Scientist: This site on arsenate reductase from Thermobifida halotolerans mixes nonpolar side chains with acids and arginines, across strands and a loop. How does an antibody Fv cover such a surface without stranding charges?

The target: MAEFDLLLATGMRAVARPEPSRLRLALDPAHESAARDLADRESRCCPFFTFAFTRYGGRLLVEVSVPDPRVPVLDALADRAVAVLRGASR

The starting Fv: VH: QVQLLESGGGLVQPGGSLRLSCAASGFTSEFNYMSWVRQAPGKGLEWVSGIDSEGDFPYYADSVKGRFTISRDNSKNTLYLQMNSLRAEDTAVYYCARRVVSRIGGKITDYWGQGTLVTVSS VL: QSVLTQPPSASGTPGQRVTISCSGSSSNIGRYGVSWYQQLPGTAPKLLIYKNDKRPSGVPDRFSGSKSGTSASLAISGLQSEDEADYYCSAQRSILDLGVFGGGTKLTVL

Co-folded model of the target and the binder:
Amino acid sequence: MAEFDLLLATGMRAVARPEPSRLRLALDPAHESAARDLADRESRCCPFFTFAFTRYGGRLLVEVSVPDPRVPVLDALADRAVAVLRGASR
Amino acid sequence: QVQLLESGGGLVQPGGSLRLSCAASGFTSEFNYMSWVRQAPGKGLEWVSGIDSEGDFPYYADSVKGRFTISRDNSKNTLYLQMNSLRAEDTAVYYCARRVVSRIGGKITDYWGQGTLVTVSS
Amino acid sequence: QSVLTQPPSASGTPGQRVTISCSGSSSNIGRYGVSWYQQLPGTAPKLLIYKNDKRPSGVPDRFSGSKSGTSASLAISGLQSEDEADYYCSAQRSILDLGVFGGGTKLTVL
């Protein structure tokens, strides 16, 4: 979870949730190597996460997926992501 | 009590334009995904375009990319599809669909409108 | 011509079990799974199954789905006359797309 807070801090600009088990983040592409490194470390710590990276519309898209039993973990991450977007200076 | 109501269909010549609207009522502002699905007369279904709840991730099928623009106005709970450079093969019933991702129980619920007919003919 | 292949028709008698197949590839069904939609005559589609085997609220448990490799199946047990409809499978081809539909299967209840 701490690694996700660092990932969100890499300039997250948008969040979407296409499915309960899938969370999509838009990050600043200038931070791609740092974001991939953080995702790699998080995957080693918590192997139920799957990360996919795609460039789209001048943004770096990161899709975070979990198995169905881990959906509550993704719910918590989604809530953190929304909180970061709404009130970054809180 | 939730509803989706499409409008803006009609008859248009090739090369013309139409703007479809889909008014949503009875929904809360949760994670949702709205899309347009079309069905040519007597044919199957085709995903056309979709957009996330904040409007940050528009998607287009290759067949419409560059000609159609999806947008939403959350203050009016309305989804739009601007269709330019229309072709005969765009003739279809256009359905509005909304997928809601529940925060509790990890479930999906889909809602569909009844469709609006677009006819592209000389 | 659909990326996802379904039989154009299927039939069964009331009370029996019918299955409808959907054949795809490792780049769609194999990677992203499958959803199933029912379209009753003259109506909008309805989601029956998502993520291979999950039912949305309000879908009876006599509808079930499965996936094996790059193929999927929708099963309808206890067949009823109201199940006469067109059935479509759908799968993504990439993380960004909404997906593609199969060509549809017209189910007749004899």
């Amino acid at each position: 979870m701490a690694e996700f807070d660092l990932l969100l801090a890499t300039g997250m600009r948008a969040v979407a949730r296409p499915e309960p088990s899938r969370l999509r983040l838009a990050l600043d592409p200038a931070h791609e190597s740092a974001a991939r490194d953080l995702a790699d470390r998080e995957s080693r710590c918590c192997p139920f996460f799957t990360f996919a990276f795609t460039r789209y519309g001048g943004r770096l898209l990161v899709e975070v997926s979990v198995p169905d039993p881990r959906v509550p973990v993704l719910d918590a991450l989604a809530d953190r992501a929304v909180a970061v977007l709404r009130g970054a200076s809180r | 009590q939730v509803q989706l109501l499409e409008s803006g269909g009609g008859l248009v010549q090739p090369g013309g334009s139409l703007r479809l609207s889909c008014a949503a009522s009875g929904f809360t502002s949760e994670f949702n995904y709205m899309s347009w699905v079309r069905q040519a007369p007597g044919k199957g279904l085709e995903w056309v375009s979709g957009i996330d709840s904040e409007g940050d991730f528009p998607y287009y099928a290759d067949s419409v990319k560059g000609r159609f623009t999806i947008s939403r106005d959350n203050s009016k709970n309305t989804l739009y599809l601007q269709m330019n450079s229309l072709r005969a093969e765009d003739t279809a019933v256009y359905y509005c669909a909304r997928r809601v991702v529940s925060r509790i129980g990890g479930k999906i619920t889909d809602y569909w409108g009844q469709g609006t007919l677009v006819t592209v003919s000389s | 011509q659909s990326v996802l292949t379904q039989p154009p028709s299927a039939s069964g008698t009331p009370g029996q079990r019918v299955t409808i197949s959907c054949s795809g590839s490792s780049s769609n069904i194999g990677r992203y799974g499958v959803s199933w939609y029912q379209q009753l005559p003259g109506t909008a589609p309805k989601l029956l199954i998502y993520k291979n085997d999950k039912r949305p609220s309000g879908v009876p448990d006599r509808f079930s789905g499965s996936k094996s490799g790059t193929s999927a199946s929708l099963a309808i047990s206890g067949l009823q006359s109201e199940d006469e409809a067109d059935y479509y499978c759908s799968a993504q081809r990439s993380i960004l797309d909404l997906g593609v539909f199969g060509g549809g299967t017209k189910l007749t209840v004899l």

Numbering runs sequentially along each chain.

Colleague: All structures and outcomes here are computed, and none is measured. The starting Fv has no reliable placement on the target. Each variant is compared with the reference, the best design so far.

Scientist: What comes of VH K107R + VL G33H?

Colleague: The pair is strongly favored by the calculation and becomes the reference. A credible complex appears, yet neither R107 in CDR-H3 nor H33 in CDR-L1 touches the target consistently. The effect may be indirect, and neither mutation can be credited alone.

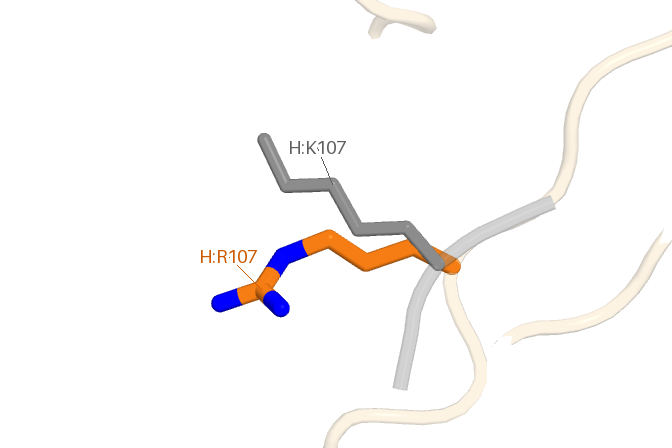
VH K107R, with no target residue close enough to draw; close-ups show old side chains in gray, new ones in orange and target residues in blue. Dashes in these pictures mark polar contacts in a single prediction; the discussion ignores those that don't recur across predictions.

Scientist: And VH E54N + VL Q92E?

Colleague: The calculation strongly disfavors them. VH E54, in CDR-H2, rests against target A16 and hydrogen-bonds to the backbone of target R17, while VL Q92, in CDR-L3, grazes target R22. The variant has no dependable pose. Shorter asparagine may miss that backbone bond, but either mutation could be responsible.

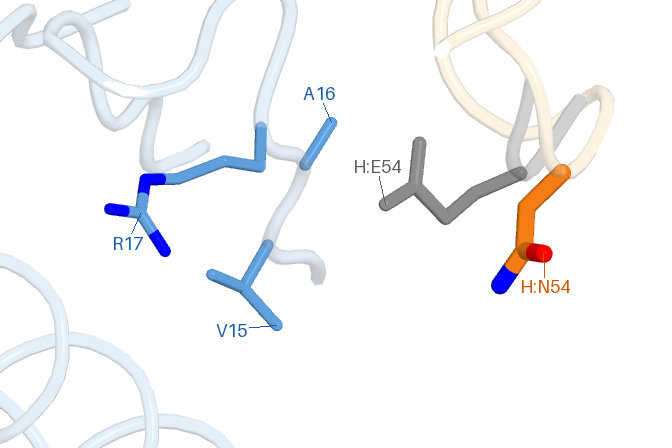
VH E54N with target V15, A16 and R17.

Scientist: How does VH D56Y fare?

Colleague: It is strongly disfavored. This CDR-H2 position makes a backbone hydrogen bond with target R59, and with tyrosine no clear binding mode remains. The bulky ring may disturb the loop's fit.

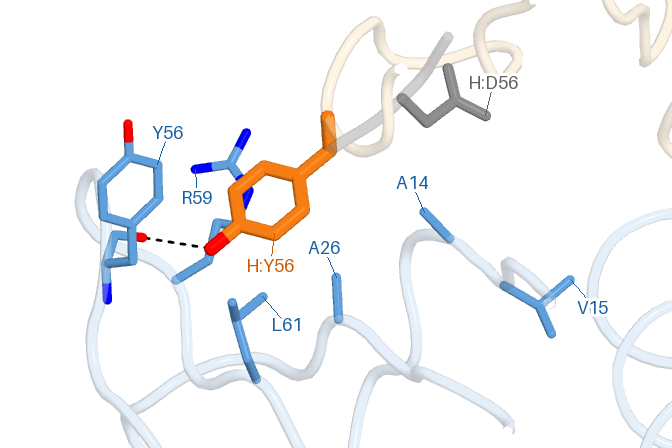
VH D56Y with target A14, Y56 and R59.

Scientist: What about VH R103Y, in CDR-H3?

Colleague: That is strongly disfavored by the calculation. The arginine forms a salt bridge with D75 on a target helix. Tyrosine cannot supply that charge, which may contribute to the placement becoming uncertain.

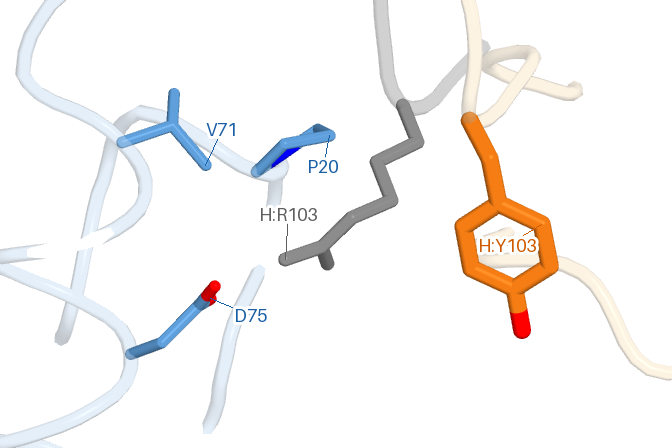
VH R103Y with target P20, V71 and D75.

Scientist: Back in CDR-H2, VH Y59Q?

Colleague: The calculation disfavors it heavily. VH Y59 lies against target Y56, and with glutamine the complex is poorly defined. Glutamine plausibly gives up the aromatic contact without offering anything in exchange.

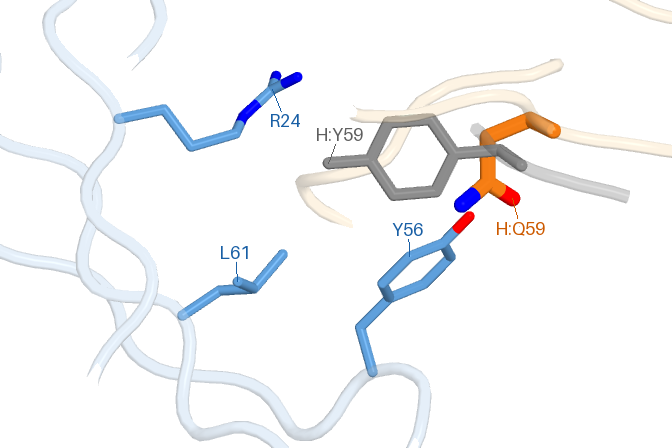
VH Y59Q with target R24, Y56 and L61.

Scientist: Suppose we take VH R103P + VL D97N.

Colleague: The combination is disfavored, although a pose survives. Proline trades the salt bridge with target D75 for a faint touch on target P20. VL position 97, in CDR-L3, has no lasting contact before or after. The cost cannot be divided between them.

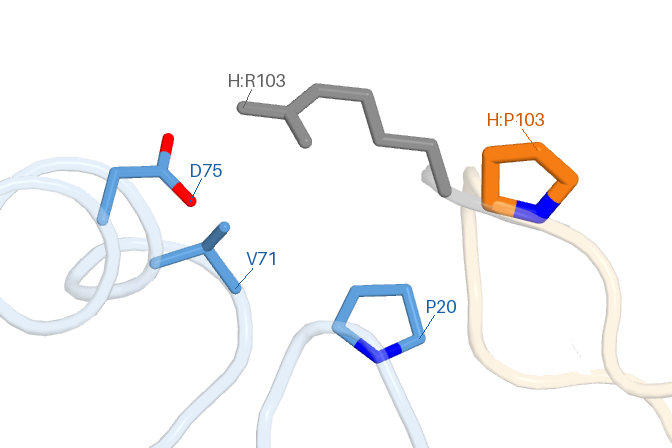
VH R103P with target P20, V71 and D75.

Scientist: What does VH G105S do?

Colleague: It is favored by the calculation, so the reference now includes it. The CDR-H3 glycine brushes target D68, whereas serine makes no consistent contact. Elsewhere, VH D56 gains packing against target A14. Serine may restrict the loop's flexibility, but the contacts offer no direct explanation.

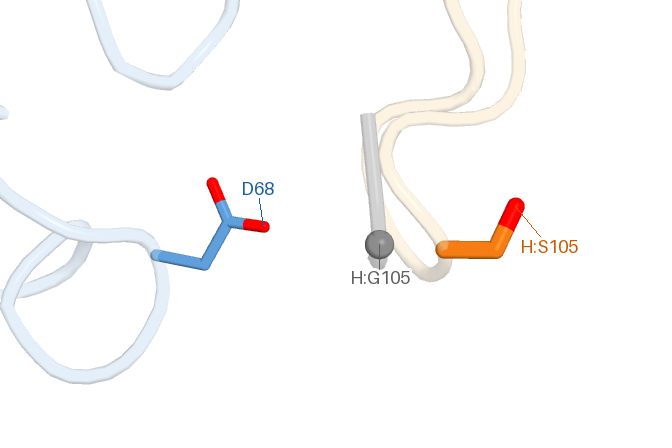
VH G105S with target D68.

Scientist: And VH R103Y on this reference?

Colleague: Again it is strongly disfavored. Here the arginine pairs with target D75 but also sits near the like charge of target R17. Tyrosine would remove that repulsion, yet it yields no reliable pose.

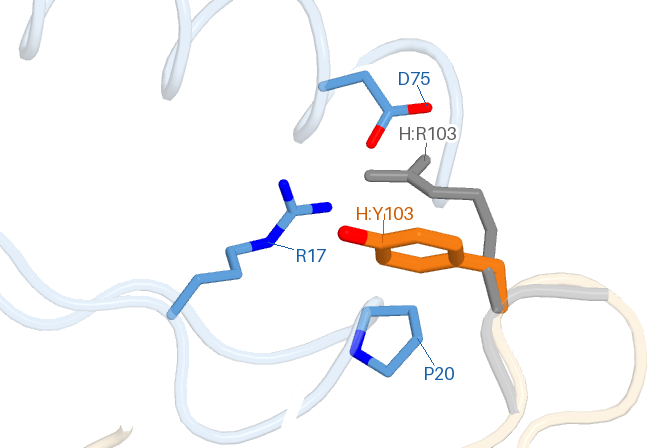
VH R103Y with target R17, P20 and D75.

Scientist: How about VH P58A, in CDR-H2?

Colleague: The calculation disfavors it. Proline lightly touches target Y56 and R59, and alanine keeps only the former. VH Y59 gains a hydrogen bond to target R24, and VL I95 and L96 gain packing on target A52 and T54, respectively. Those gains leave the result unexplained, though proline may help hold the loop's shape.

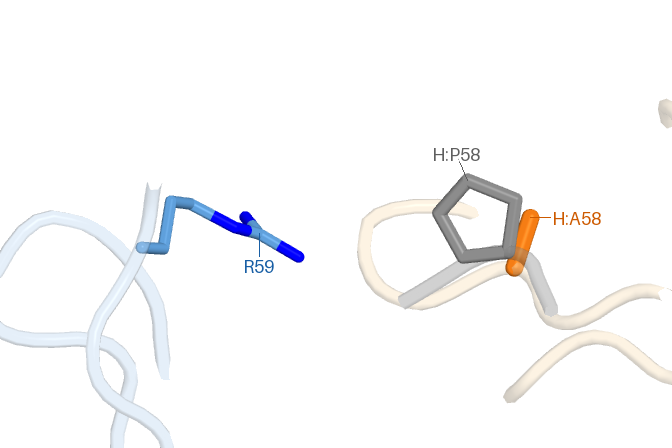
VH P58A with target R59.

Scientist: Next, VH F57L + VH Y59F?

Colleague: Together they are strongly disfavored, with no convincing placement. VH F57, in CDR-H2, covers a patch of target strands formed by A14, V15, A16, R24, L25, A26 and L61, while VH Y59 meets target Y56. Leucine may underfill that patch, but the lost tyrosine hydroxyl could also matter.

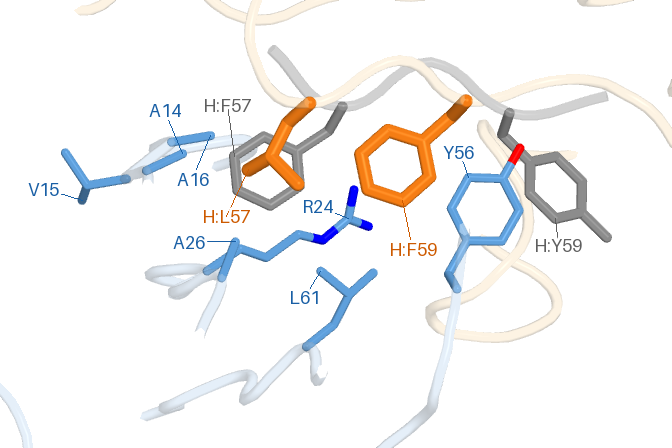
VH F57L + VH Y59F with target A14, A16, R24, A26, Y56 and L61.

Scientist: What happens with VH Y59E + VL K51I?

Colleague: This variant is strongly disfavored by the calculation. In the reference, VH Y59 contacts target Y56, and VL K51, in CDR-L2, forms a salt bridge with target E19. With both replaced, the pose is unresolved, and this pair alone cannot show which change matters.

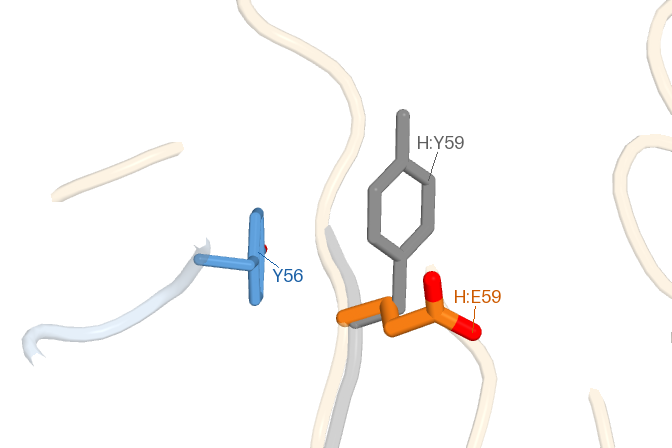
VH Y59E with target Y56.

Scientist: And VH R103L?

Colleague: The calculation strongly disfavors leucine, which leaves the docking uncertain. It removes both the attraction to target D75 and the like-charge approach to target R17. A hydrophobic group may suit these charged surroundings poorly.

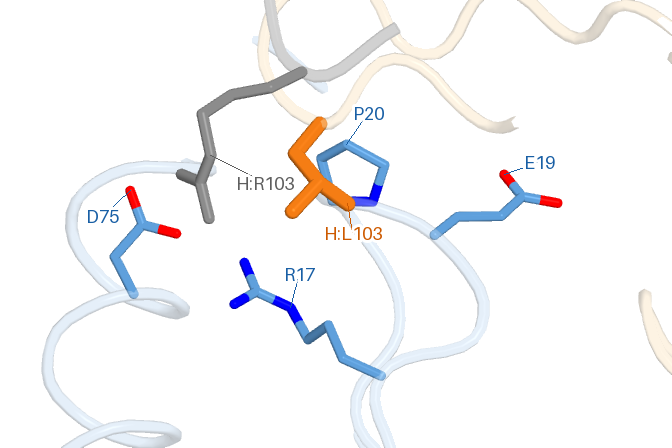
VH R103L with target R17, E19, P20 and D75.

Scientist: What of VH S53A + VH S102Y?

Colleague: They are heavily disfavored, and no trustworthy pose emerges. VH S53, in CDR-H2, has no regular target contact, and VH S102, in CDR-H3, only skims target P20. Such sparse contacts do not explain the loss, though either serine might support its loop.

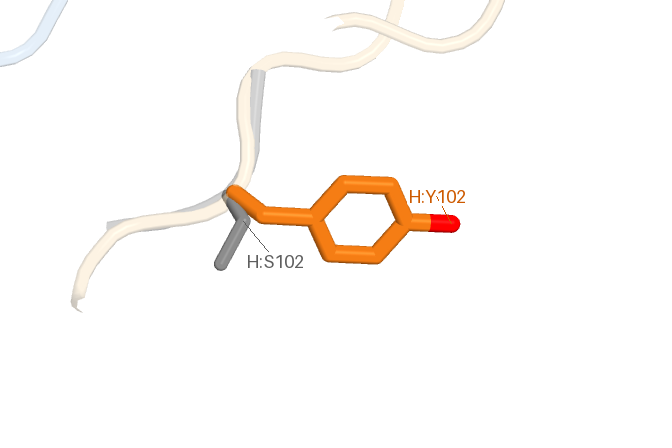
VH S102Y, with no target residue close enough to draw.

Scientist: How does VH D52R come out?

Colleague: Strongly disfavored. This CDR-H2 aspartate sits against target A16, and the arginine variant finds no settled position. A long, positive side chain probably fits badly there, with target R17 next along the chain.

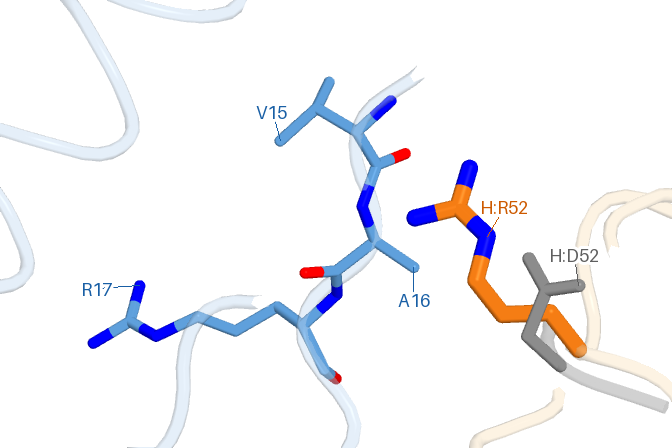
VH D52R with target V15, A16 and R17.

Scientist: What about VH F57W?

Colleague: The calculation strongly disfavors it. Phenylalanine spans the patch from target A14 to L61, whereas tryptophan gives no well-defined complex. Both are aromatic, so the larger ring system presumably exceeds the space available.

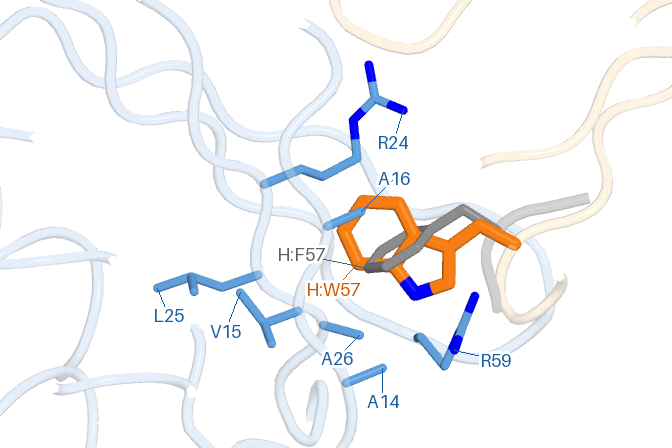
VH F57W with target A14, V15, A16, R24, L25 and A26.

Scientist: In CDR-L3, VL L96K?

Colleague: It is strongly disfavored, though still docked. Lysine lies against target Y56 as leucine does. VH Y59 gains contacts with target R24 and L61, and VH R103 no longer approaches target R17, but VH F31 and V101 lose their packing on target E19. The added charge seems to shift the whole interface.

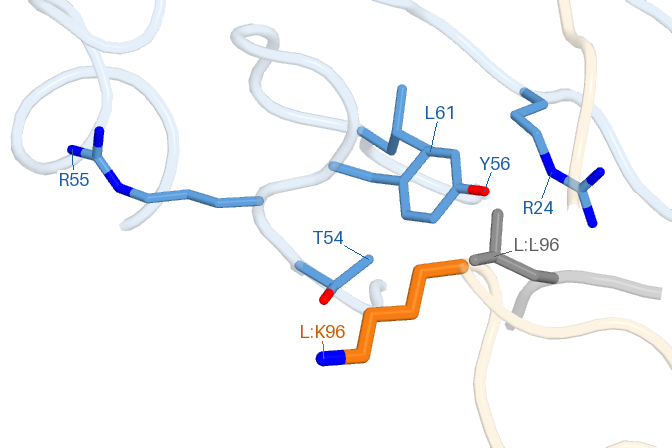
VL L96K with target R24, T54, Y56 and L61.

Scientist: And VH Y59E by itself?

Colleague: This is favored by the calculation and is carried into the reference. Packing on target Y56 gives way to a salt bridge with target R24, which neutral glutamine could not form. VH R103 loses both its proximity to target R17 and its bridge to D75, so that bridge is evidently dispensable here. The result also points to VL K51I as the harmful member of the earlier pair.

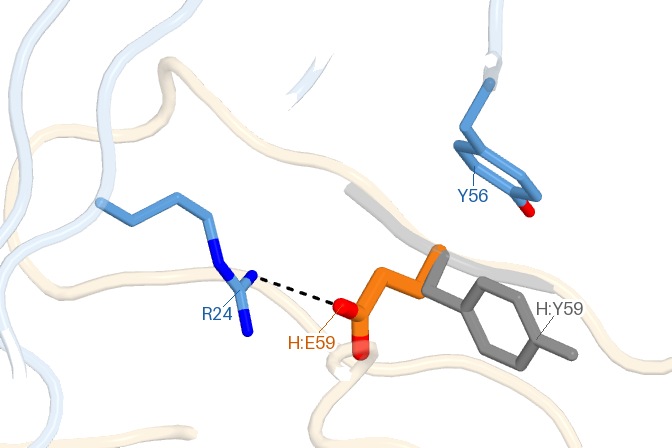
VH Y59E with target R24 and Y56.

Scientist: What about VH F57L + VL K51R?

Colleague: The calculation strongly disfavors the pair, and the placement becomes unreliable. VH F57 covers the strand patch, and VL K51 pairs with target E19. Arginine keeps the charge, which casts suspicion on leucine, but F57L never appears alone.

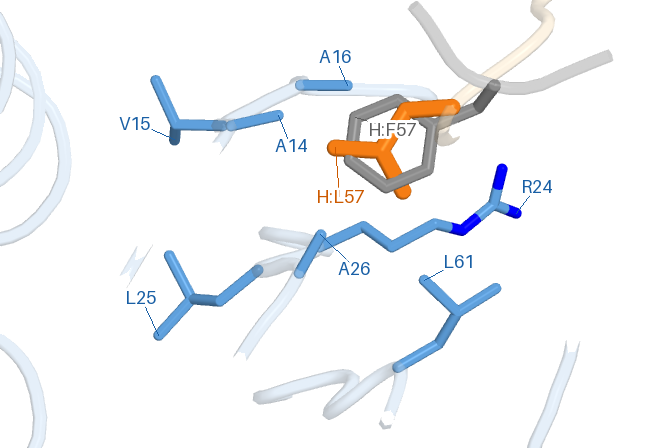
VH F57L with target A14, V15, A16, R24, L25, A26 and L61.

Scientist: Which design is best overall?

Colleague: The one carrying VH G105S + VH K107R + VH Y59E + VL G33H. It is strongly favored over the start, and its predicted interface is moderately confident.

Its sequence: VH: QVQLLESGGGLVQPGGSLRLSCAASGFTSEFNYMSWVRQAPGKGLEWVSGIDSEGDFPEYADSVKGRFTISRDNSKNTLYLQMNSLRAEDTAVYYCARRVVSRISGRITDYWGQGTLVTVSS VL: QSVLTQPPSASGTPGQRVTISCSGSSSNIGRYHVSWYQQLPGTAPKLLIYKNDKRPSGVPDRFSGSKSGTSASLAISGLQSEDEADYYCSAQRSILDLGVFGGGTKLTVL

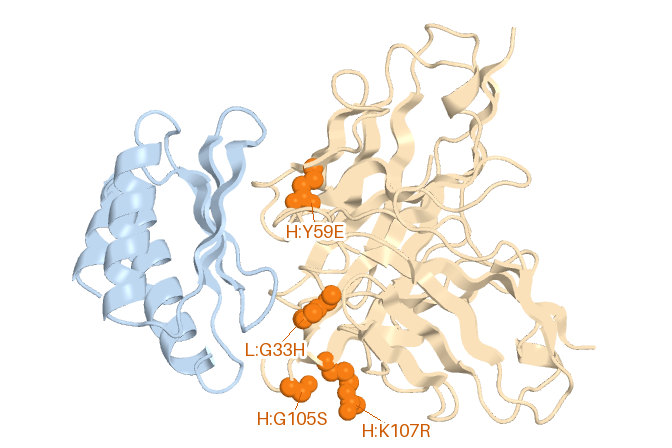
The final complex, with the target in pale blue, the binder in pale orange and side chains that differ from the start as orange spheres.

Scientist: So what does this target want from a binder?

Colleague: The predictions favor a phenylalanine at VH 57 on the strand patch, flanked by aspartates at VH 52 and 56 against target A16 and A14. They also favor complementary charges: VH E59 for target R24, and VL K51 for target E19. In the final model VL D97 also pairs with target R22 and R24.

Nonpolar side chains complete the modelled interface. VL L96 meets target Y56, and VH F31 and V101 meet the target loop around P20. VL I95 lies against target A52, T54, L61 and E63 and makes backbone hydrogen bonds with R22 and R24, though it is never varied.

The predictions also favor keeping VH P58, S105 and R103, although the final contacts do not explain why. They argue against extra bulk at VH 56 or 57, positive charge at VH 52 or VL 96, glutamine at VH 59, and tyrosine or leucine at VH 103.